Minibinder variants against GTP cyclohydrolase III

The target was GTP cyclohydrolase III from Pyrobaculum calidifontis. Its binder-facing site spanned helices, strands and loops, with many lysines and arginines among nonpolar side chains.

Target sequence: MHRVAVVTLRGYREWTESLGPRREHIIQRVQAGLHMALWRHFTSIGAFPHHTRYDAAVALVNNIPTTLIEKAVDKLKKASPVPVEYCIGTGPTPYEAYLSCGEAAGDGDNYAVLAHMDMVDSTHVTRANGPLHVYLQILHIISDLGDLCKRLGCIALYLGGDNVAVLLPEPKAAYEIAERVPVPVRVGVGVAKRPYTAFVKATKALDYLRSHGVVGVKVLK

Starting minibinder, 89 residues: SDLEEVLRMKVEFADDPDERRAIAAVADEAGLPEIAAEARRRLKALLDSGEGDDSDDSDGEDGAKRREIRRLLDEMLREEAAELKEDDQ

The predicted pose of the binder on its target:
Amino acid sequence: MHRVAVVTLRGYREWTESLGPRREHIIQRVQAGLHMALWRHFTSIGAFPHHTRYDAAVALVNNIPTTLIEKAVDKLKKASPVPVEYCIGTGPTPYEAYLSCGEAAGDGDNYAVLAHMDMVDSTHVTRANGPLHVYLQILHIISDLGDLCKRLGCIALYLGGDNVAVLLPEPKAAYEIAERVPVPVRVGVGVAKRPYTAFVKATKALDYLRSHGVVGVKVLK
Amino acid sequence: SDLEEVLRMKVEFADDPDERRAIAAVADEAGLPEIAAEARRRLKALLDSGEGDDSDDSDGEDGAKRREIRRLLDEMLREEAAELKEDDQ
Repeated sequence: MHRVAVVTLRGYREWTESLGPRREHIIQRVQAGLHMALWRHFTSIGAFPHHTRYDAAVALVNNIPTTLIEKAVDKLKKASPVPVEYCIGTGPTPYEAYLSCGEAAGDGDNYAVLAHMDMVDSTHVTRANGPLHVYLQILHIISDLGDLCKRLGCIALYLGGDNVAVLLPEPKAAYEIAERVPVPVRVGVGVAKRPYTAFVKATKALDYLRSHGVVGVKVLK
Repeated sequence: SDLEEVLRMKVEFADDPDERRAIAAVADEAGLPEIAAEARRRLKALLDSGEGDDSDDSDGEDGAKRREIRRLLDEMLREEAAELKEDDQ
């Protein structure tokens, strides 16, 4: 089974609204601190986290004991202006594990499978077709990934620029993703006991594809 | 090696004593004395500031939880190290 922690900030919107009309610079600084704390404390226990909203995050936590997850949440609470809550779900895919959050959880002892993906020649496309065209391509990719990942049981997480992380149920899902997105992509896939180790392997695989000018998928187990 | 790169990054960004202790131990076992020394220097700096030691409102039960956390982090880091070392093949 795959295992996902869902982290929520209770009352975050109400807190932001209580700050008055000068609030935006405060909110942006607090959100940056929350983002840093999320990544710092969840990767330190081997998880792969990312925000889904300003007040919510997910983390892949395969083979990570609840004791360590609680440590990471306790650290995150120190960066939060409001209470932090979490729940854990398990399922045959990361998406199903996310949906099962708060229900009876099994173990999450499957090896973690993560992809690190980027677009081939995004800079070149910008020069050839202009920055609006690249923006429209990013919108299409995100839309297609959302629908596709829902069907495959994946969770796609936008990292910035043209970089996407995907929580995968298994390595072969990466080939279907690469085939169906509307632009040429490189997809590095890592398999490991714990999620962040899997992502390190995924990045190593992506760097290999980039250095060799290869489009497609590379898996490191 | 991949292990050396991972440990170097971890020593740079670790910010709690249990993590810094684990990095130092694994770096010693891996024959990476510069990384181990840096982890211990950063651990000492954290302990001298008082930031790491007073994070626990511990009695016996909290002390046992902190020891369990340290054991789990040590185990995790050693397993990661072994896994990444195999990829250097």

All structures, and every gain, loss or tie described here, were computed rather than measured. Each mutant was built on and compared with the baseline, the best design up to that point. All changes were in the binder.

Glutamate 80 to aspartate was flagged as making little difference to predicted affinity, and was not kept. This helix 4 residue traded packing against target Thr197 for a hydrogen bond to it and a salt bridge with Arg194, apparently an even exchange.

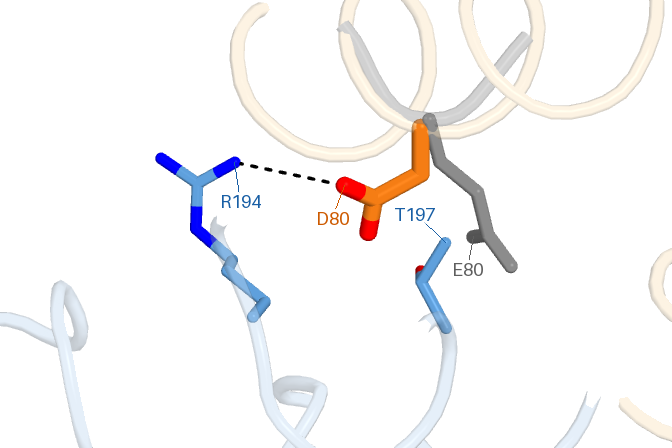
Glutamate 80 (gray) to aspartate (orange), with target Arg194 and Thr197 (blue). Here and below, any dashes link polar atoms that lie close in one sampled model; the discussion ignores those that don't recur across predictions.

With phenylalanine 13 to isoleucine, glutamate 80 to aspartate and aspartate 87 to phenylalanine in place, predicted affinity was far higher, and this became the baseline. In helix 4, position 87 went from no steady contact to lying against target Lys201, Lys204 and Leu220, while Asp80 paired with target Arg194. In helix 1, the Ile13 backbone hydrogen-bonded to target Arg40. Lysine stems can cushion an aromatic ring, a plausible benefit, though Phe87 was not tested alone.

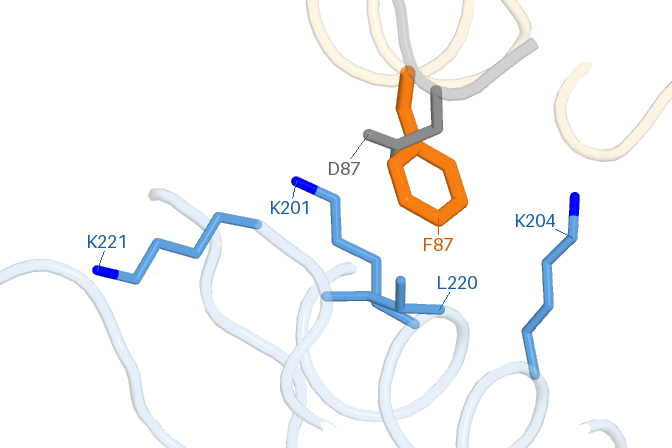
Aspartate 87 to phenylalanine, with target Lys201, Lys204 and Leu220.

Against the baseline, the mutant with valine 6 to isoleucine and glutamate 83 to aspartate lost heavily on predicted affinity. Position 6 in helix 1 still touched target Val200. In helix 4, Asp83 kept the salt bridge to target Lys201 but lost Ala192 and the Lys193 backbone, perhaps because it was too short.

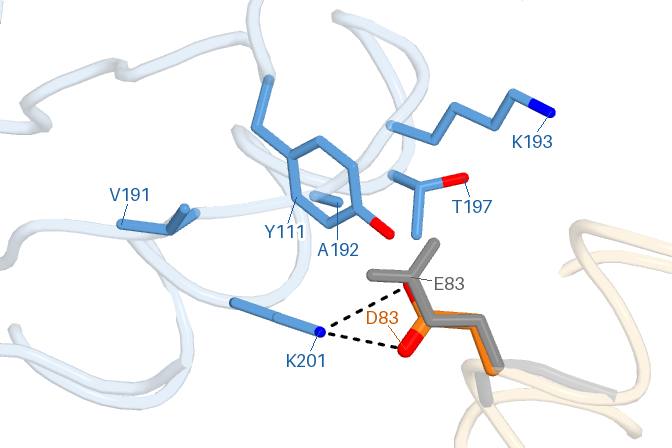
Glutamate 83 to aspartate, with target Ala192, Lys193 and Lys201.

For glutamate 5 to aspartate with glutamate 19 to leucine, modelled binding improved, and both changes were carried forward. Position 5 had no steady contact in either form. Position 19 in helix 2 exchanged a salt bridge with target Lys71 for packing against Ser44, suggesting that a nonpolar group suited this spot.

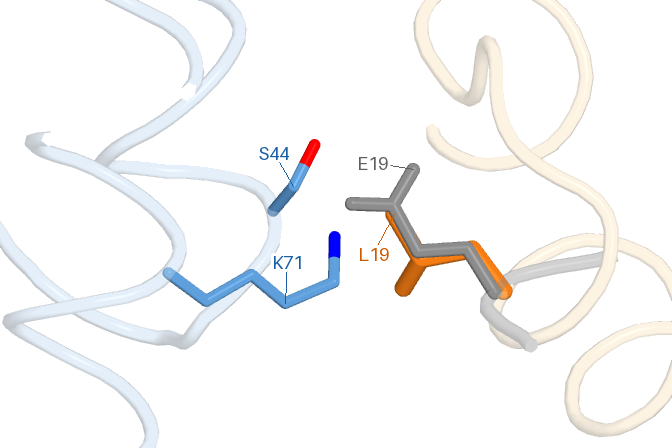
Glutamate 19 to leucine, with target Ser44 and Lys71.

Leucine 73 to arginine with methionine 76 to phenylalanine, both in helix 4, gave much weaker computed binding. Arg73 gave up packing against target Leu68 and Lys71 and brought a probably repulsive charge near Lys75. Phe76 kept target Arg194 but left Ile45 for Pro65 and Leu68.

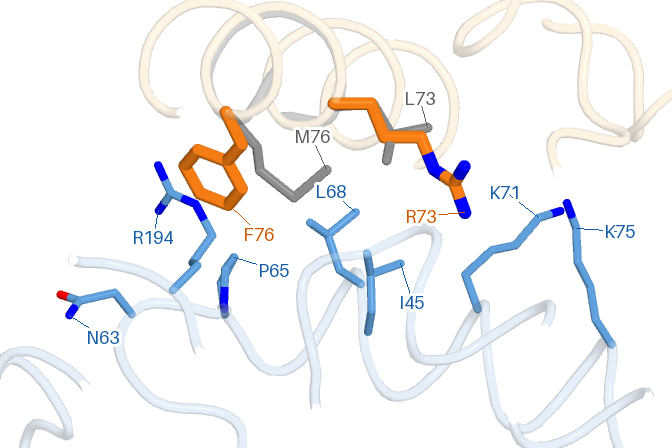
Leucine 73 to arginine and methionine 76 to phenylalanine, with target Ile45, Leu68, Lys75 and Arg194.

Leucine 72 to alanine registered a slight gain in predicted affinity and entered the baseline. The helix 4 leucine had touched target Pro65, Thr67 and Leu68, whereas alanine reached only Leu68. Binder Glu68 now rested against target Thr67, which may have compensated.

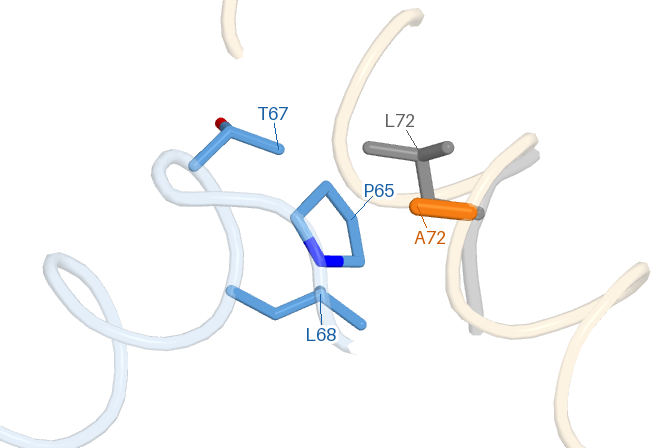
Leucine 72 to alanine, with target Pro65, Thr67 and Leu68.

Once aspartate 15 to alanine, leucine 19 to glutamine and alanine 72 to tyrosine were introduced, predicted affinity was far lower. Loop residue 15 lost its salt bridge to target Lys75, and Gln19 hydrogen-bonded to target Ser44 but left Lys71. Tyr72 made broad contact, including target Ile45, Pro65 and Arg194, without rescuing the combination.

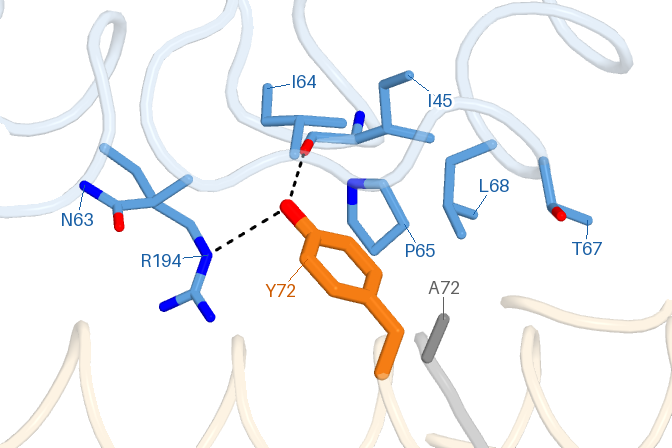
Alanine 72 to tyrosine, with target Ile45, Pro65, Leu68 and Arg194.

Compared with the baseline, glutamate 68 to asparagine lost on predicted affinity. The shorter, neutral side chain in helix 4 no longer lay against target Thr67, so reach or negative charge may have mattered.

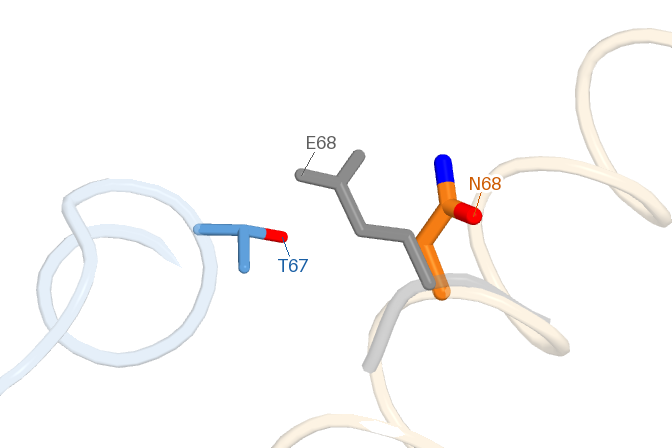
Glutamate 68 to asparagine, with target Thr67.

For aspartate 16 to tryptophan with phenylalanine 87 to glutamine, modelled binding deteriorated. In the binder's loop, Trp16 touched target Lys71 and Lys75 but could not replace the salt bridges to them. Gln87 offered a hydrogen bond to target Lys201 in place of the ring's wider packing.

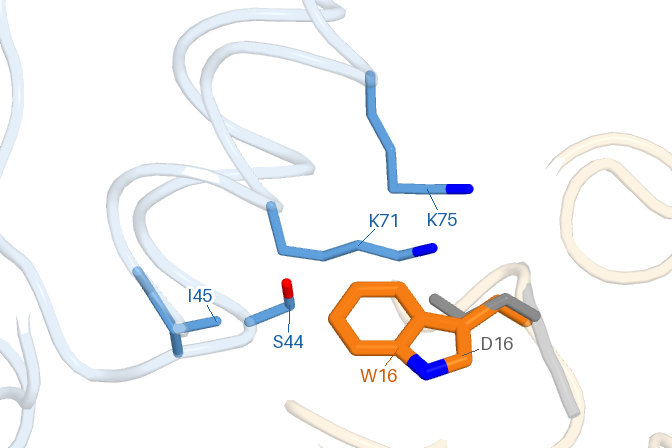
Aspartate 16 to tryptophan, with target Lys71 and Lys75.

Aspartate 80 to tyrosine was computed to bind much more weakly. The ring leaned on target Thr197, the salt bridge to Arg194 disappeared, and binder helix 1 lost contacts with target Tyr196, Val200 and Lys204. Its bulk may have disturbed the fit beyond any effect of removing the charge.

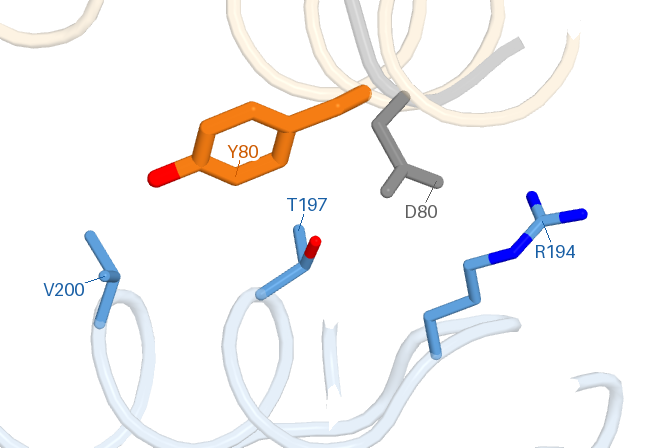
Aspartate 80 to tyrosine, with target Arg194, Thr197 and Val200.

Isoleucine 69 to threonine with leucine 73 to tryptophan was flagged as a predicted affinity loss. In helix 4, Thr69 swapped packing against target Lys71 for a hydrogen bond to Thr67. Trp73 extended beyond target Leu68 to Ser44 and Ile45, while binder helix 1 lost contacts, possibly a sign of crowding.

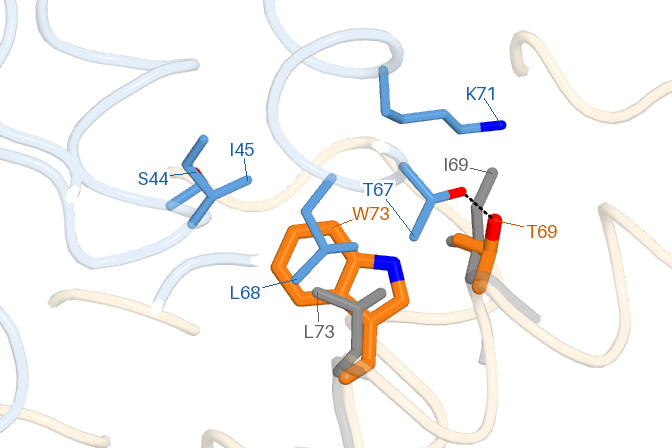
Isoleucine 69 to threonine and leucine 73 to tryptophan, with target Ile45, Thr67, Leu68 and Lys71.

With valine 6 to threonine in the sequence, predicted affinity was about unchanged, and the baseline stood. Valine had touched target Tyr196 and Val200, while the more polar threonine had no lasting contact, suggesting that this packing was dispensable.

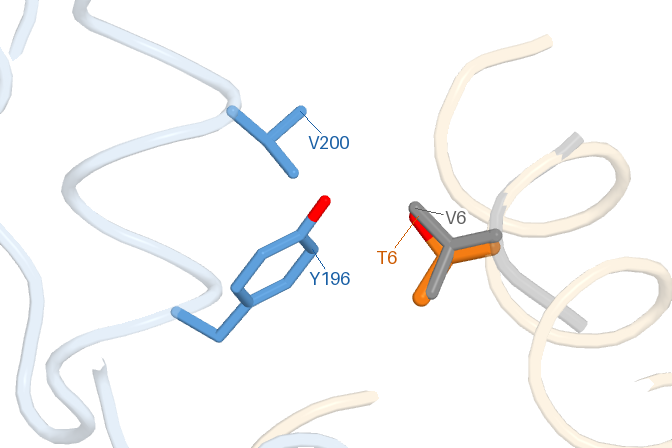
Valine 6 to threonine, with target Tyr196 and Val200.

Against the baseline, the mutant combining lysine 10 to tryptophan, isoleucine 13 to tyrosine and leucine 19 to lysine fell far behind on predicted affinity. In helix 1, Trp10 lost target Tyr196, while Tyr13 retained its backbone bond to target Arg40. Lys19 hydrogen-bonded to the backbone of target Ser44 but left Lys71, whose like charge may have repelled it.

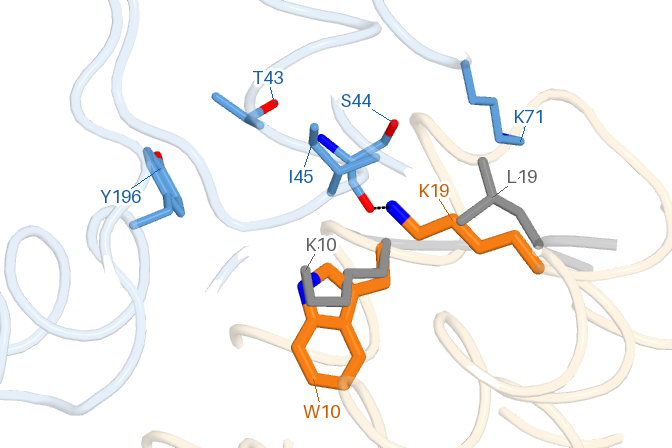
Lysine 10 to tryptophan and leucine 19 to lysine, with target Ser44, Lys71 and Tyr196.

For isoleucine 69 to tyrosine, alanine 72 to tyrosine and aspartate 80 to glutamine together, modelled binding stayed about level, and none was kept. Tyr69 added target Leu68 to its Lys71 contact, and Tyr72 hydrogen-bonded to target Arg194 and the Ile45 backbone. These gains may have offset Gln80 trading the salt bridge with target Arg194 for a hydrogen bond to Thr197.

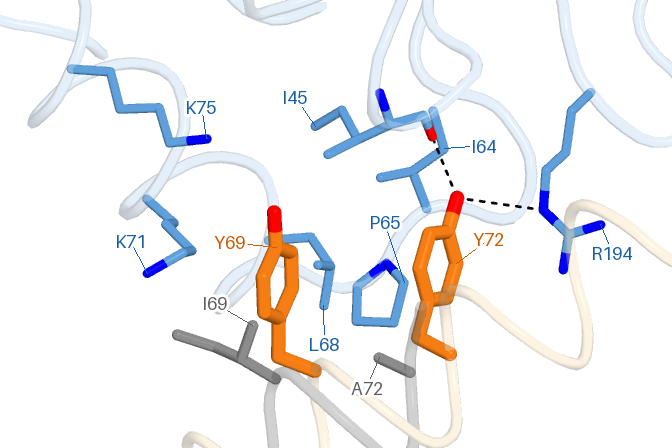
Isoleucine 69 and alanine 72 to tyrosine, with target Ile45, Leu68, Lys71 and Arg194.

Isoleucine 69 to threonine, aspartate 80 to glutamate and phenylalanine 87 to aspartate together gave far weaker computed binding. Thr69 gained a hydrogen bond to target Thr67, but Glu80 lost target Arg194. Asp87 formed a salt bridge with target Lys201, seemingly a poor substitute for aromatic packing.

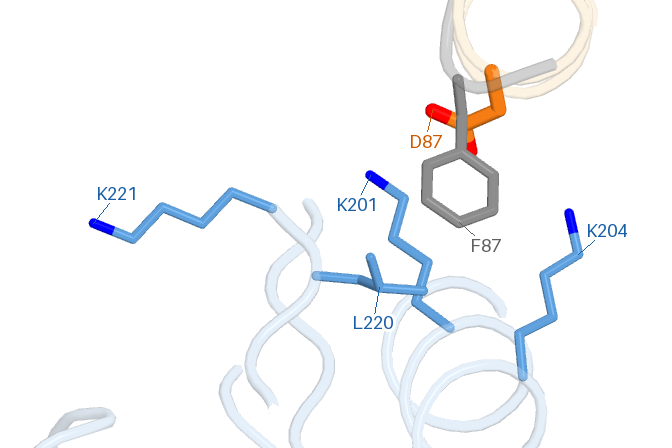
Phenylalanine 87 to aspartate, with target Lys201, Lys204 and Leu220.

Lysine 10 to tyrosine, leucine 19 to asparagine and glutamate 68 to threonine registered a large loss in predicted affinity. Tyr10 left target Tyr196, Thr68 only grazed target Thr67, and Asn19 replaced packing with hydrogen bonds to target Ser44 and Lys71. The binder also shifted, further obscuring each change's share.

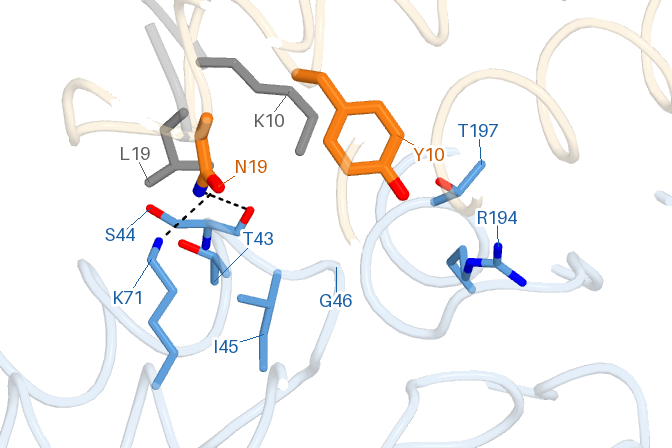
Lysine 10 to tyrosine and leucine 19 to asparagine, with target Ser44, Gly46, Lys71 and Arg194.

Once methionine 76 to tryptophan and glutamate 79 to alanine were in helix 4, predicted affinity was far lower. Met76 had nestled against target Ile45 and Arg194, and Glu79 had formed salt bridges with target Lys193 and Arg194. The mutant could not be placed reliably, so no new contacts explained the result.

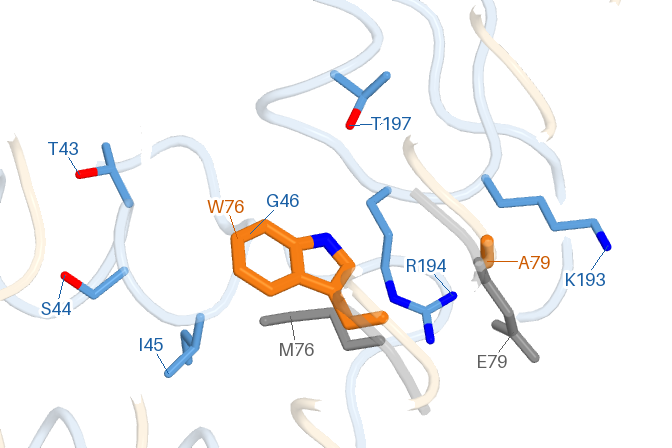
Methionine 76 to tryptophan and glutamate 79 to alanine, with target Ile45, Lys193 and Arg194.

The best design carried Asp5, Ile13, Leu19, Ala72, Asp80 and Phe87. It was predicted to bind far better than the start, with a confidently modelled interface.

Final sequence: SDLEDVLRMKVEIADDPDLRRAIAAVADEAGLPEIAAEARRRLKALLDSGEGDDSDDSDGEDGAKRREIRRALDEMLREDAAELKEFDQ

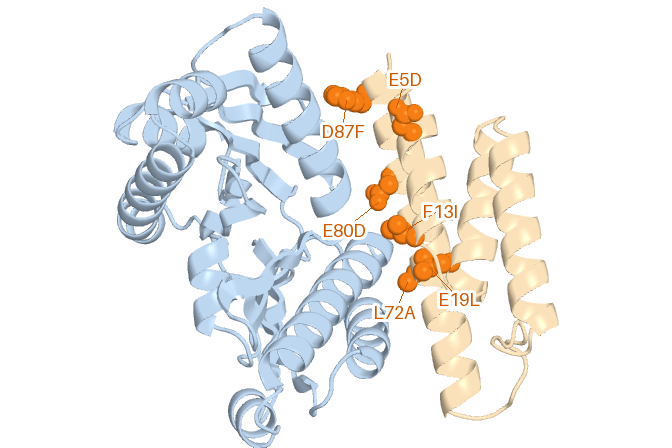
The final complex, with the target pale blue, the binder pale orange and side chains differing from the start as orange spheres.

Overall, the predictions favored acidic binder residues facing the target's positive charges: Asp15 and Asp16 toward the target's Lys71 and Lys75 patch, and Glu79, Asp80 and Glu83 toward its Lys193, Arg194 and Lys201. They also favored nonpolar packing, with Phe87 against target Leu220 and nearby lysine stems, Leu19 against target Ser44 and Lys71, and Leu73 and Met76 over target Leu68 and Ile45. Most of that evidence came from combined changes. Single changes supported binder Glu68 and, slightly, Ala72, while position 6 tolerated threonine.

The predictions argued against tyrosine at binder position 80. Within combinations, they also disfavored polar residues at 19 or 87, a positive charge at 73, a shorter acid at 83, removal of the acids at 15, 16 or 79, and bulky aromatics at 10, 73 or 76.